# Fitting a Minibinder to a Redox-Active Disulfide Protein

A surface that mixes nonpolar side chains, charged groups and exposed backbone poses a chemical problem: a binder must cover the oily parts without cutting the polar parts off from hydrogen-bonding partners. Here that surface belongs to a redox-active disulfide protein from Methanobrevibacter, and the binder is a helical miniprotein of 94 residues.

The target sequence, which may be one domain of the protein: MVYKVEVFTSPTCPHCPGAVRLVEKAKEELGDALDVTIYNTAEAEAMEIARKYHIMYVPTIIIDGEIKFQGAPSYDELMAELK

The starting binder: SDEDEEEINELVDEIADIAEKKGQKKLLKKVGPKIIKIAKEAGELSFLQLMAVQTIFEDGDKEIVKAAVKQASPKQKKSLKKFLKKVLKIVENN

All structures and binding effects here are computed, and only experiments could confirm them. Each mutant is made from, and compared with, the best design so far, called the baseline. Mutations always refer to the binder.

## Helix 3 and its neighbors

Think of G43K, E44Q, F47L and Q54Y together as a predicted downgrade to binding. The first two alter the loop before binder helix 3, and the others alter the helix itself. Neither the starting design nor this mutant can be placed reliably on the target, so contacts cannot explain the difference.

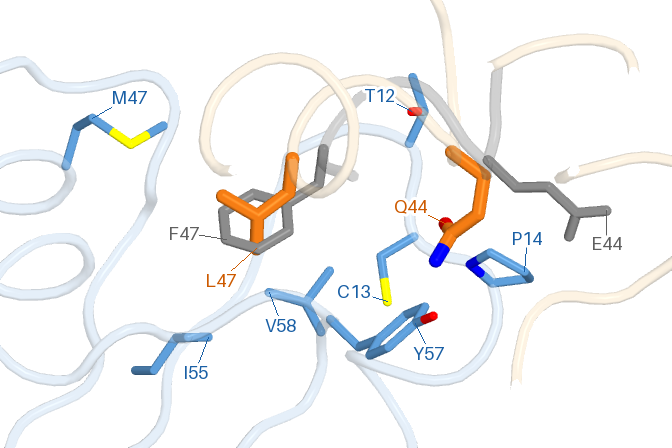
F47L and E44Q, with old side chains in gray, new ones in orange, and target residues including P14, M47 and Y57 in blue. The close-ups each come from a single predicted structure, whose polar contacts are dashed; the discussion ignores those that don't recur across predictions.

Under E44D, L48Y, I64S and A72L, predicted binding is worse. These mutations span helices 3 and 4 and the flanking loops. The binding geometry remains uncertain, and the starting design stays the baseline.

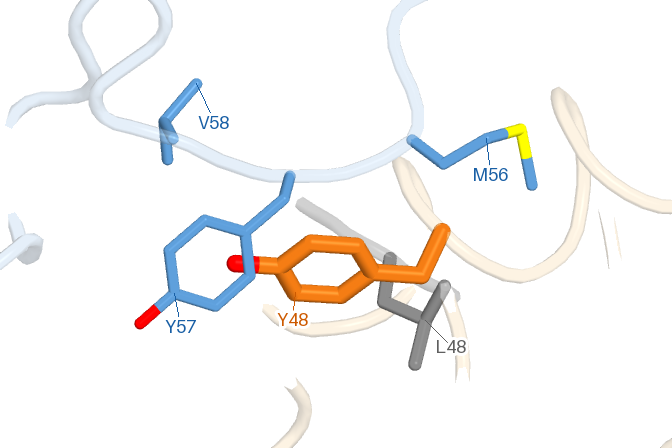
L48Y with target M56, Y57 and V58.

From what the model says, combining L48M, T55Y and Q71N likely enhances binding greatly. The binder now has a well-defined position. On helix 3, its Y55 lies against target R51, H54 and M56 and hydrogen-bonds to the backbone of target I55, while its M48 meets target Y57. Binder N71, on helix 4, makes no lasting contact. Tyrosine reaches much farther than threonine and plausibly anchors the helix, although the mutations are not tested separately. This mutant becomes the baseline.

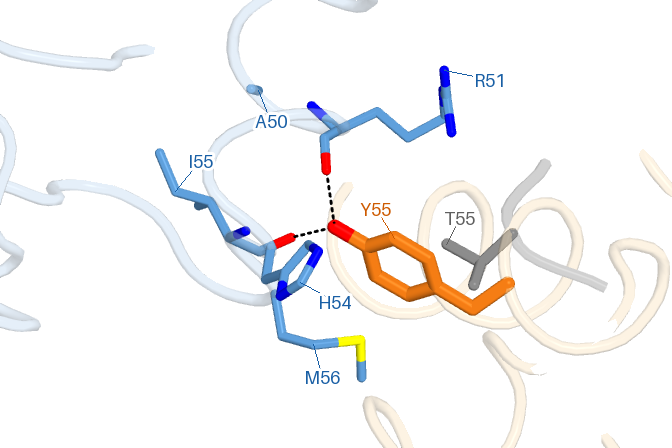
T55Y with target R51, H54, I55 and M56.

As for L50A, Y55H and A68F, the binder ends up binding far worse in the model, with no dependable placement. In the baseline, binder L50 grazes target M47, and binder A68 sits against target M56 and Y57, with a backbone hydrogen bond to the latter. Shortening the tyrosine or crowding the alanine's site with a rigid ring could each be responsible.

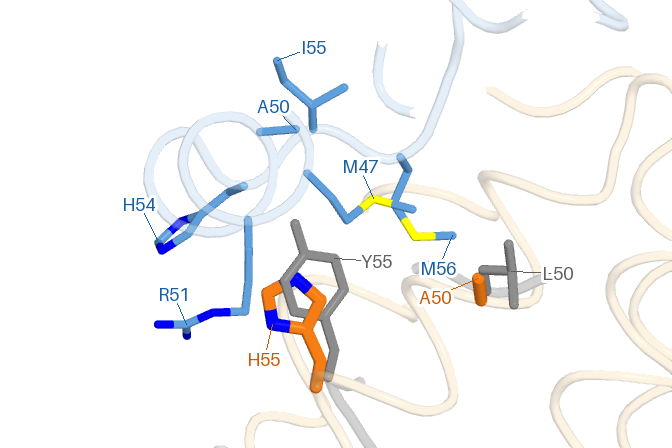
Y55H and L50A, overlaid on the earlier design's pose, with target M47, R51, H54 and I55.

Following I8A, F47H, Y55F and A68N, predicted binding is sharply reduced, and the geometry becomes uncertain. Binder I8 has no stable target contact to lose, but binder F47 nestles among target T41, M47, I55, M56, Y57 and V58. Histidine probably suits that largely nonpolar patch poorly, and Y55F also removes a hydrogen-bonding hydroxyl.

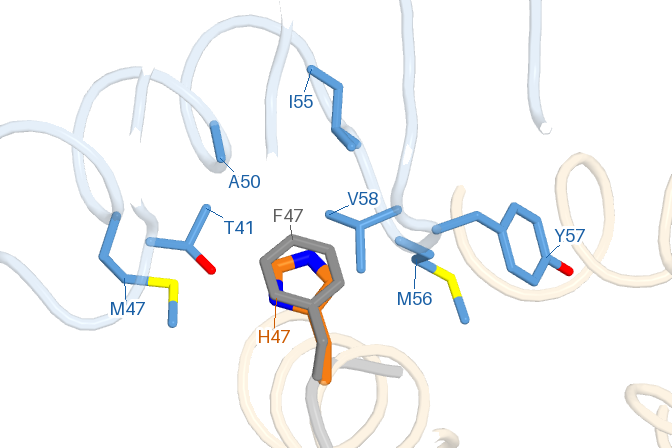
F47H with target T41, M47, I55 and V58.

## Contacts along the target's H54–V58 loop

Think of I64Y as a large downgrade to predicted binding. Binder I64, on helix 4, rests against target H54, whereas the tyrosine mutant finds no clear position. A long, flat ring may not fit where a compact, branched side chain does.

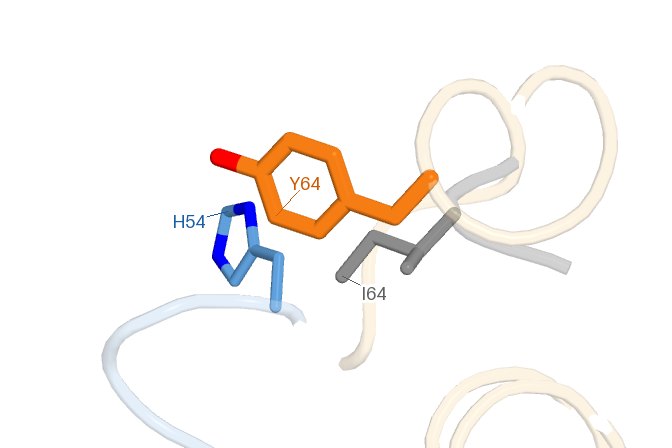
I64Y, overlaid on the earlier design's pose, with target H54.

Under A52V, Y55H and A68F, modelled binding is much worse, again without a reliable arrangement. Valine enlarges binder A52, which touches target M56. Both mutants carrying Y55H with A68F fare badly, casting suspicion on that pair without distinguishing between them.

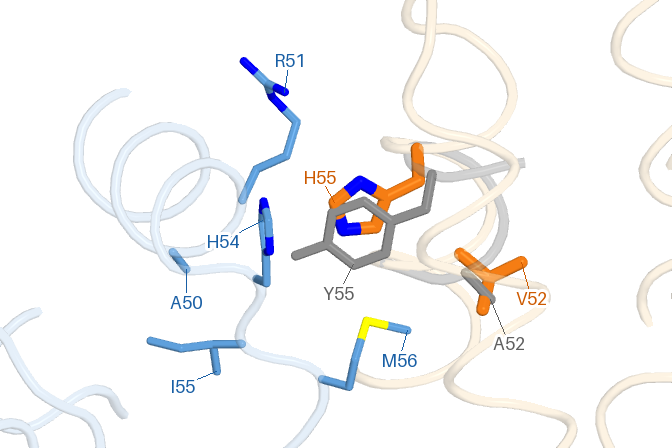
Y55H and A52V with target R51, H54, I55 and M56.

From what the model says, F47Y likely diminishes binding severely. One added hydroxyl is enough to unsettle the whole complex. A reasonable inference is that the patch around target M47, I55 and V58 offers neither room nor a partner for a polar group at the ring's tip.

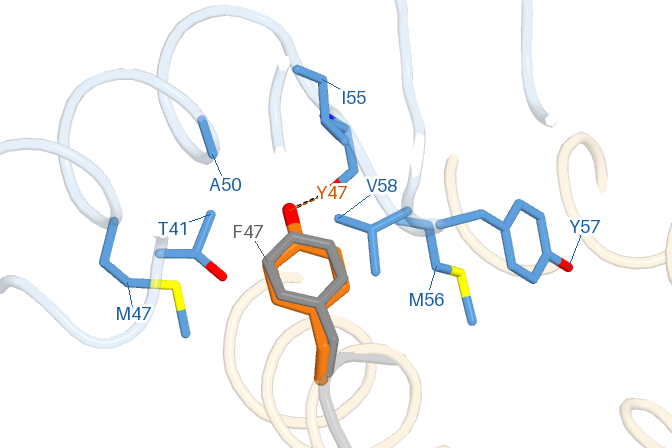
F47Y with target T41, M47, I55 and V58.

As for I64M, the binder is expected to end up binding far worse. Methionine still contacts target H54, so the contacts do not explain the loss. Together with I64Y, the result suggests that isoleucine's particular shape matters.

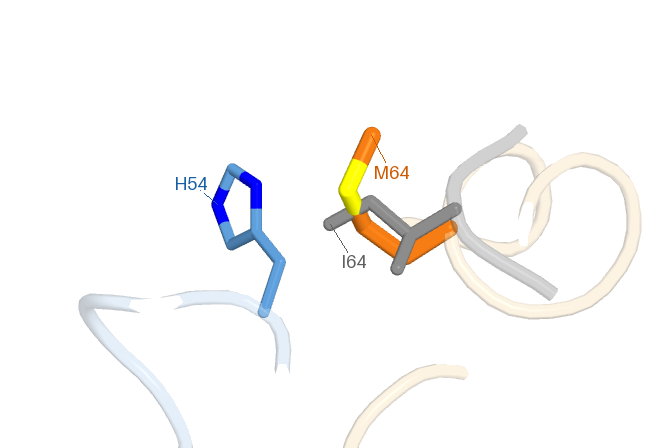
I64M with target H54.

## The loop before helix 3 and the adjoining face

Following E44A, M48F, L50F and Y55F, computed binding is reduced. Binder A44 still touches target P14, F48 reaches target M56 as well as Y57, and F50 presses more fully on target M47. Binder F55 keeps the tyrosine's packing but lacks its hydrogen bond to target I55, and the salt bridge from binder D61 to target R51 disappears. Added nonpolar contact apparently fails to repay these polar losses.

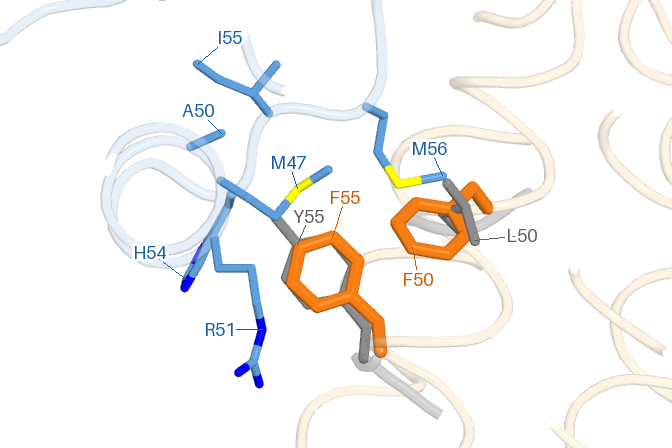
Y55F and L50F with target M47, R51, H54 and M56.

Think of E44K, F47L and Q54V as a major predicted downgrade. The mutations reverse a charge beside target P14, shrink the extensively packed ring, and remove an amide that brushes target M47 and R51. No trustworthy placement remains. Losing the ring is a plausible cause, though it is not isolated here.

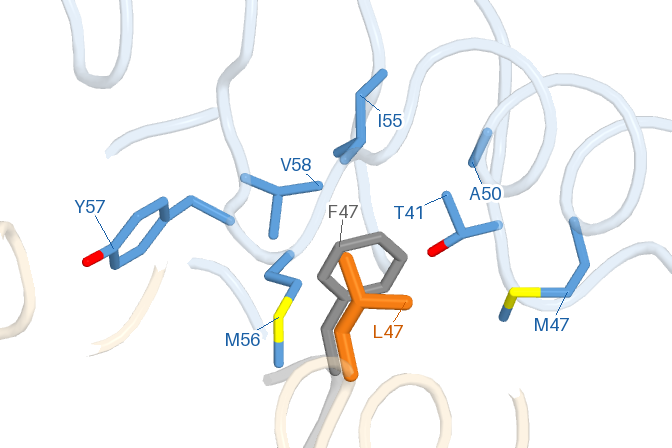
F47L with target T41, M47, I55 and V58.

Under E44R, binding to the target is predicted to be worse. Glutamate lies against target P14, whereas arginine only skims target T12. The lost packing may matter, as may the reversed charge.

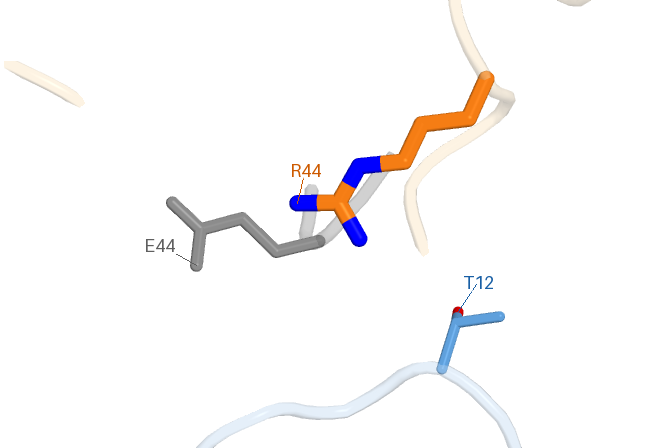
E44R with target T12, the old binder overlaid on the new pose.

## Around target M56 and Y57

From what the model says, A68Q likely enhances binding. Glutamine keeps alanine's contacts with target M56 and Y57, including the backbone hydrogen bond, and adds a hydrogen bond to the backbone of target H54. Its flexible amide probably helps by reaching a partner that a methyl group cannot use. Meanwhile, target M56 gains contact with binder M48 and loses it with binder Y55. This mutant becomes the baseline.

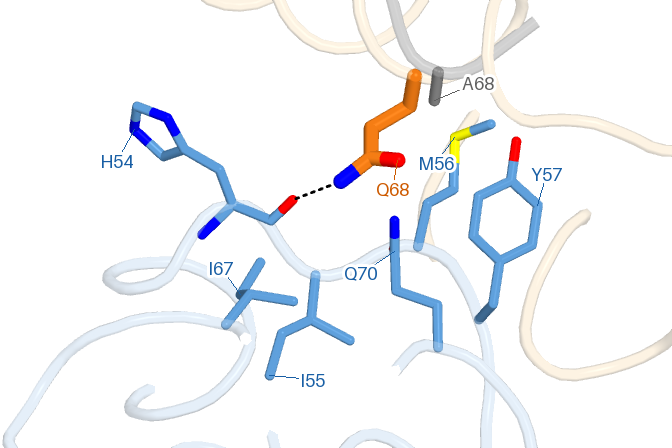
A68Q with target H54, M56 and Y57.

As for F47W, Q54E and Q68R, the binder ends up with weaker predicted binding. Locally, each looks attractive: binder W47 adds a hydrogen bond to target T41, E54 forms a salt bridge with target R51, and R68 extends to target I67 and Q70. Elsewhere, however, binder G43 loses its backbone hydrogen bond to target T12, and binder M51 and Y55 lose contact with target R51, although Y55 regains target M56. The larger side chains may shift the binder at the expense of existing interactions.

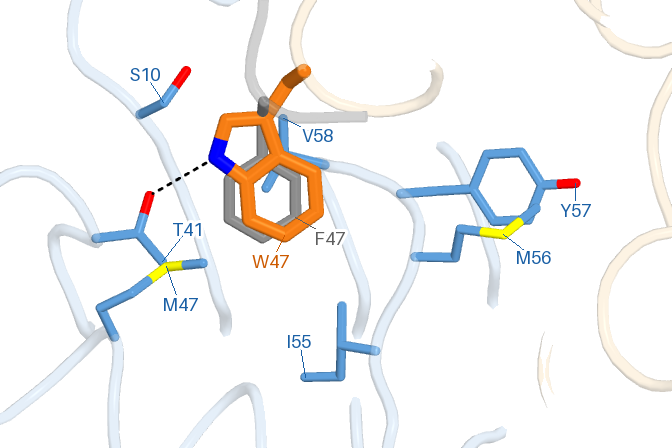
F47W with target S10, T41, M47 and V58.

Following L80M, predicted binding is reduced. At this helix 5 position, leucine and methionine both merely graze target M56, so the contacts offer no explanation.

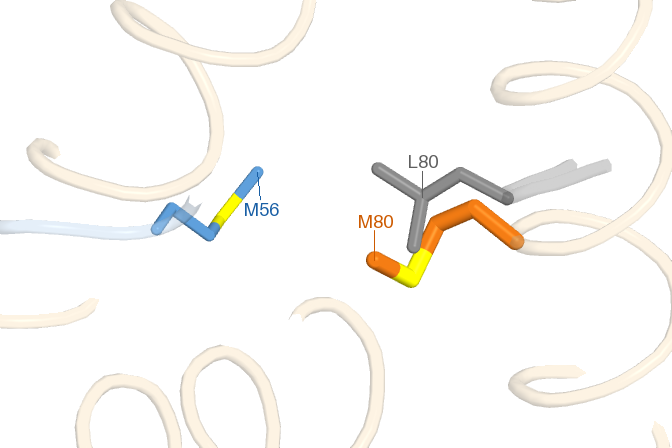
L80M with target M56.

Think of F47V, M51Q, Y55M and Q68Y as a steep downgrade to modelled binding. Helix 3 loses two aromatic rings, and a polar amide replaces binder M51, which lies against target M47, R51 and M56. The hydrogen-bonding glutamine on helix 4 also goes. The mutant has no settled position, and blame cannot be apportioned.

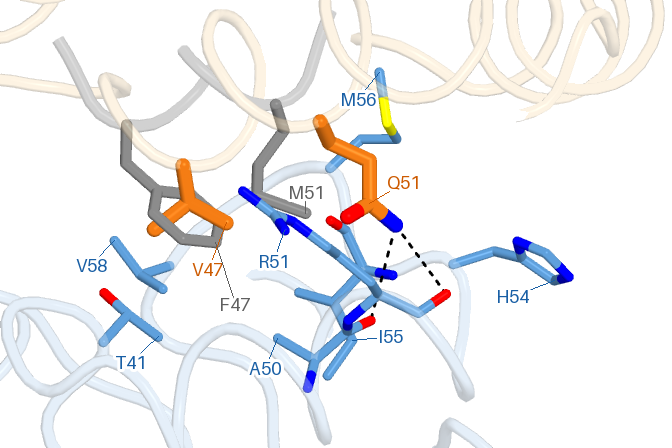
F47V and M51Q with target T41, R51, M56 and V58.

Under E14K, L45Y, A52I and L80M, predicted binding is better, and the mutations are kept. Binder positions 14 and 45 make no persistent target contact before or after. Binder I52 turns a glancing touch on target M56 into packing, and binder M80 now lies against target M56 and Y57, while binder M48 loses M56. Binder D59 replaces D61 as the salt-bridge partner of target R51. Fuller coverage of M56 may explain the gain, but L80M alone is unfavorable, so any benefit from it seems to depend on its companions.

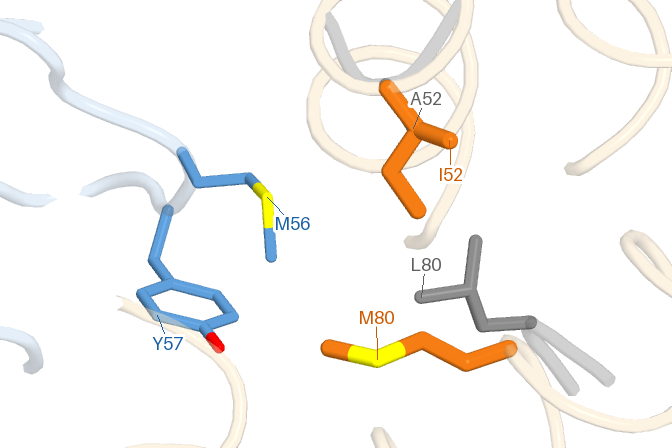
L80M and A52I with target M56 and Y57.

## The whole interface

This last mutant is the best overall and is predicted to bind far better than the start. It carries E14K, L45Y, L48M, A52I, T55Y, A68Q, Q71N and L80M.

Its sequence: SDEDEEEINELVDKIADIAEKKGQKKLLKKVGPKIIKIAKEAGEYSFMQLMIVQYIFEDGDKEIVKAQVKNASPKQKKSMKKFLKKVLKIVENN

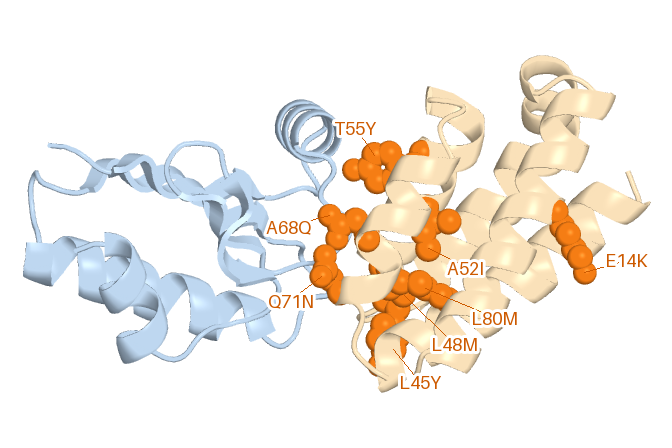
The final complex, with the target pale blue, the binder pale orange, and side chains that differ from the start as orange spheres.

The predictions favor a nonpolar core: phenylalanine at binder position 47, against the patch around target M47 and V58, with binder M48, M51, I52 and M80 together covering target M56 and Y57. Beside this core, they favor side chains that hydrogen-bond to the target's loop backbone, namely tyrosine at binder position 55 and glutamine at 68. At the edges, the preferred binder keeps isoleucine at 64 against target H54, G43 and E44 beside target T12 and P14, and an acidic partner for target R51.

The predictions argue against a ring hydroxyl at binder position 47, tyrosine or methionine at 64, arginine at 44, and combinations that replace Y55. They also discourage gaining new contacts at the cost of existing hydrogen bonds.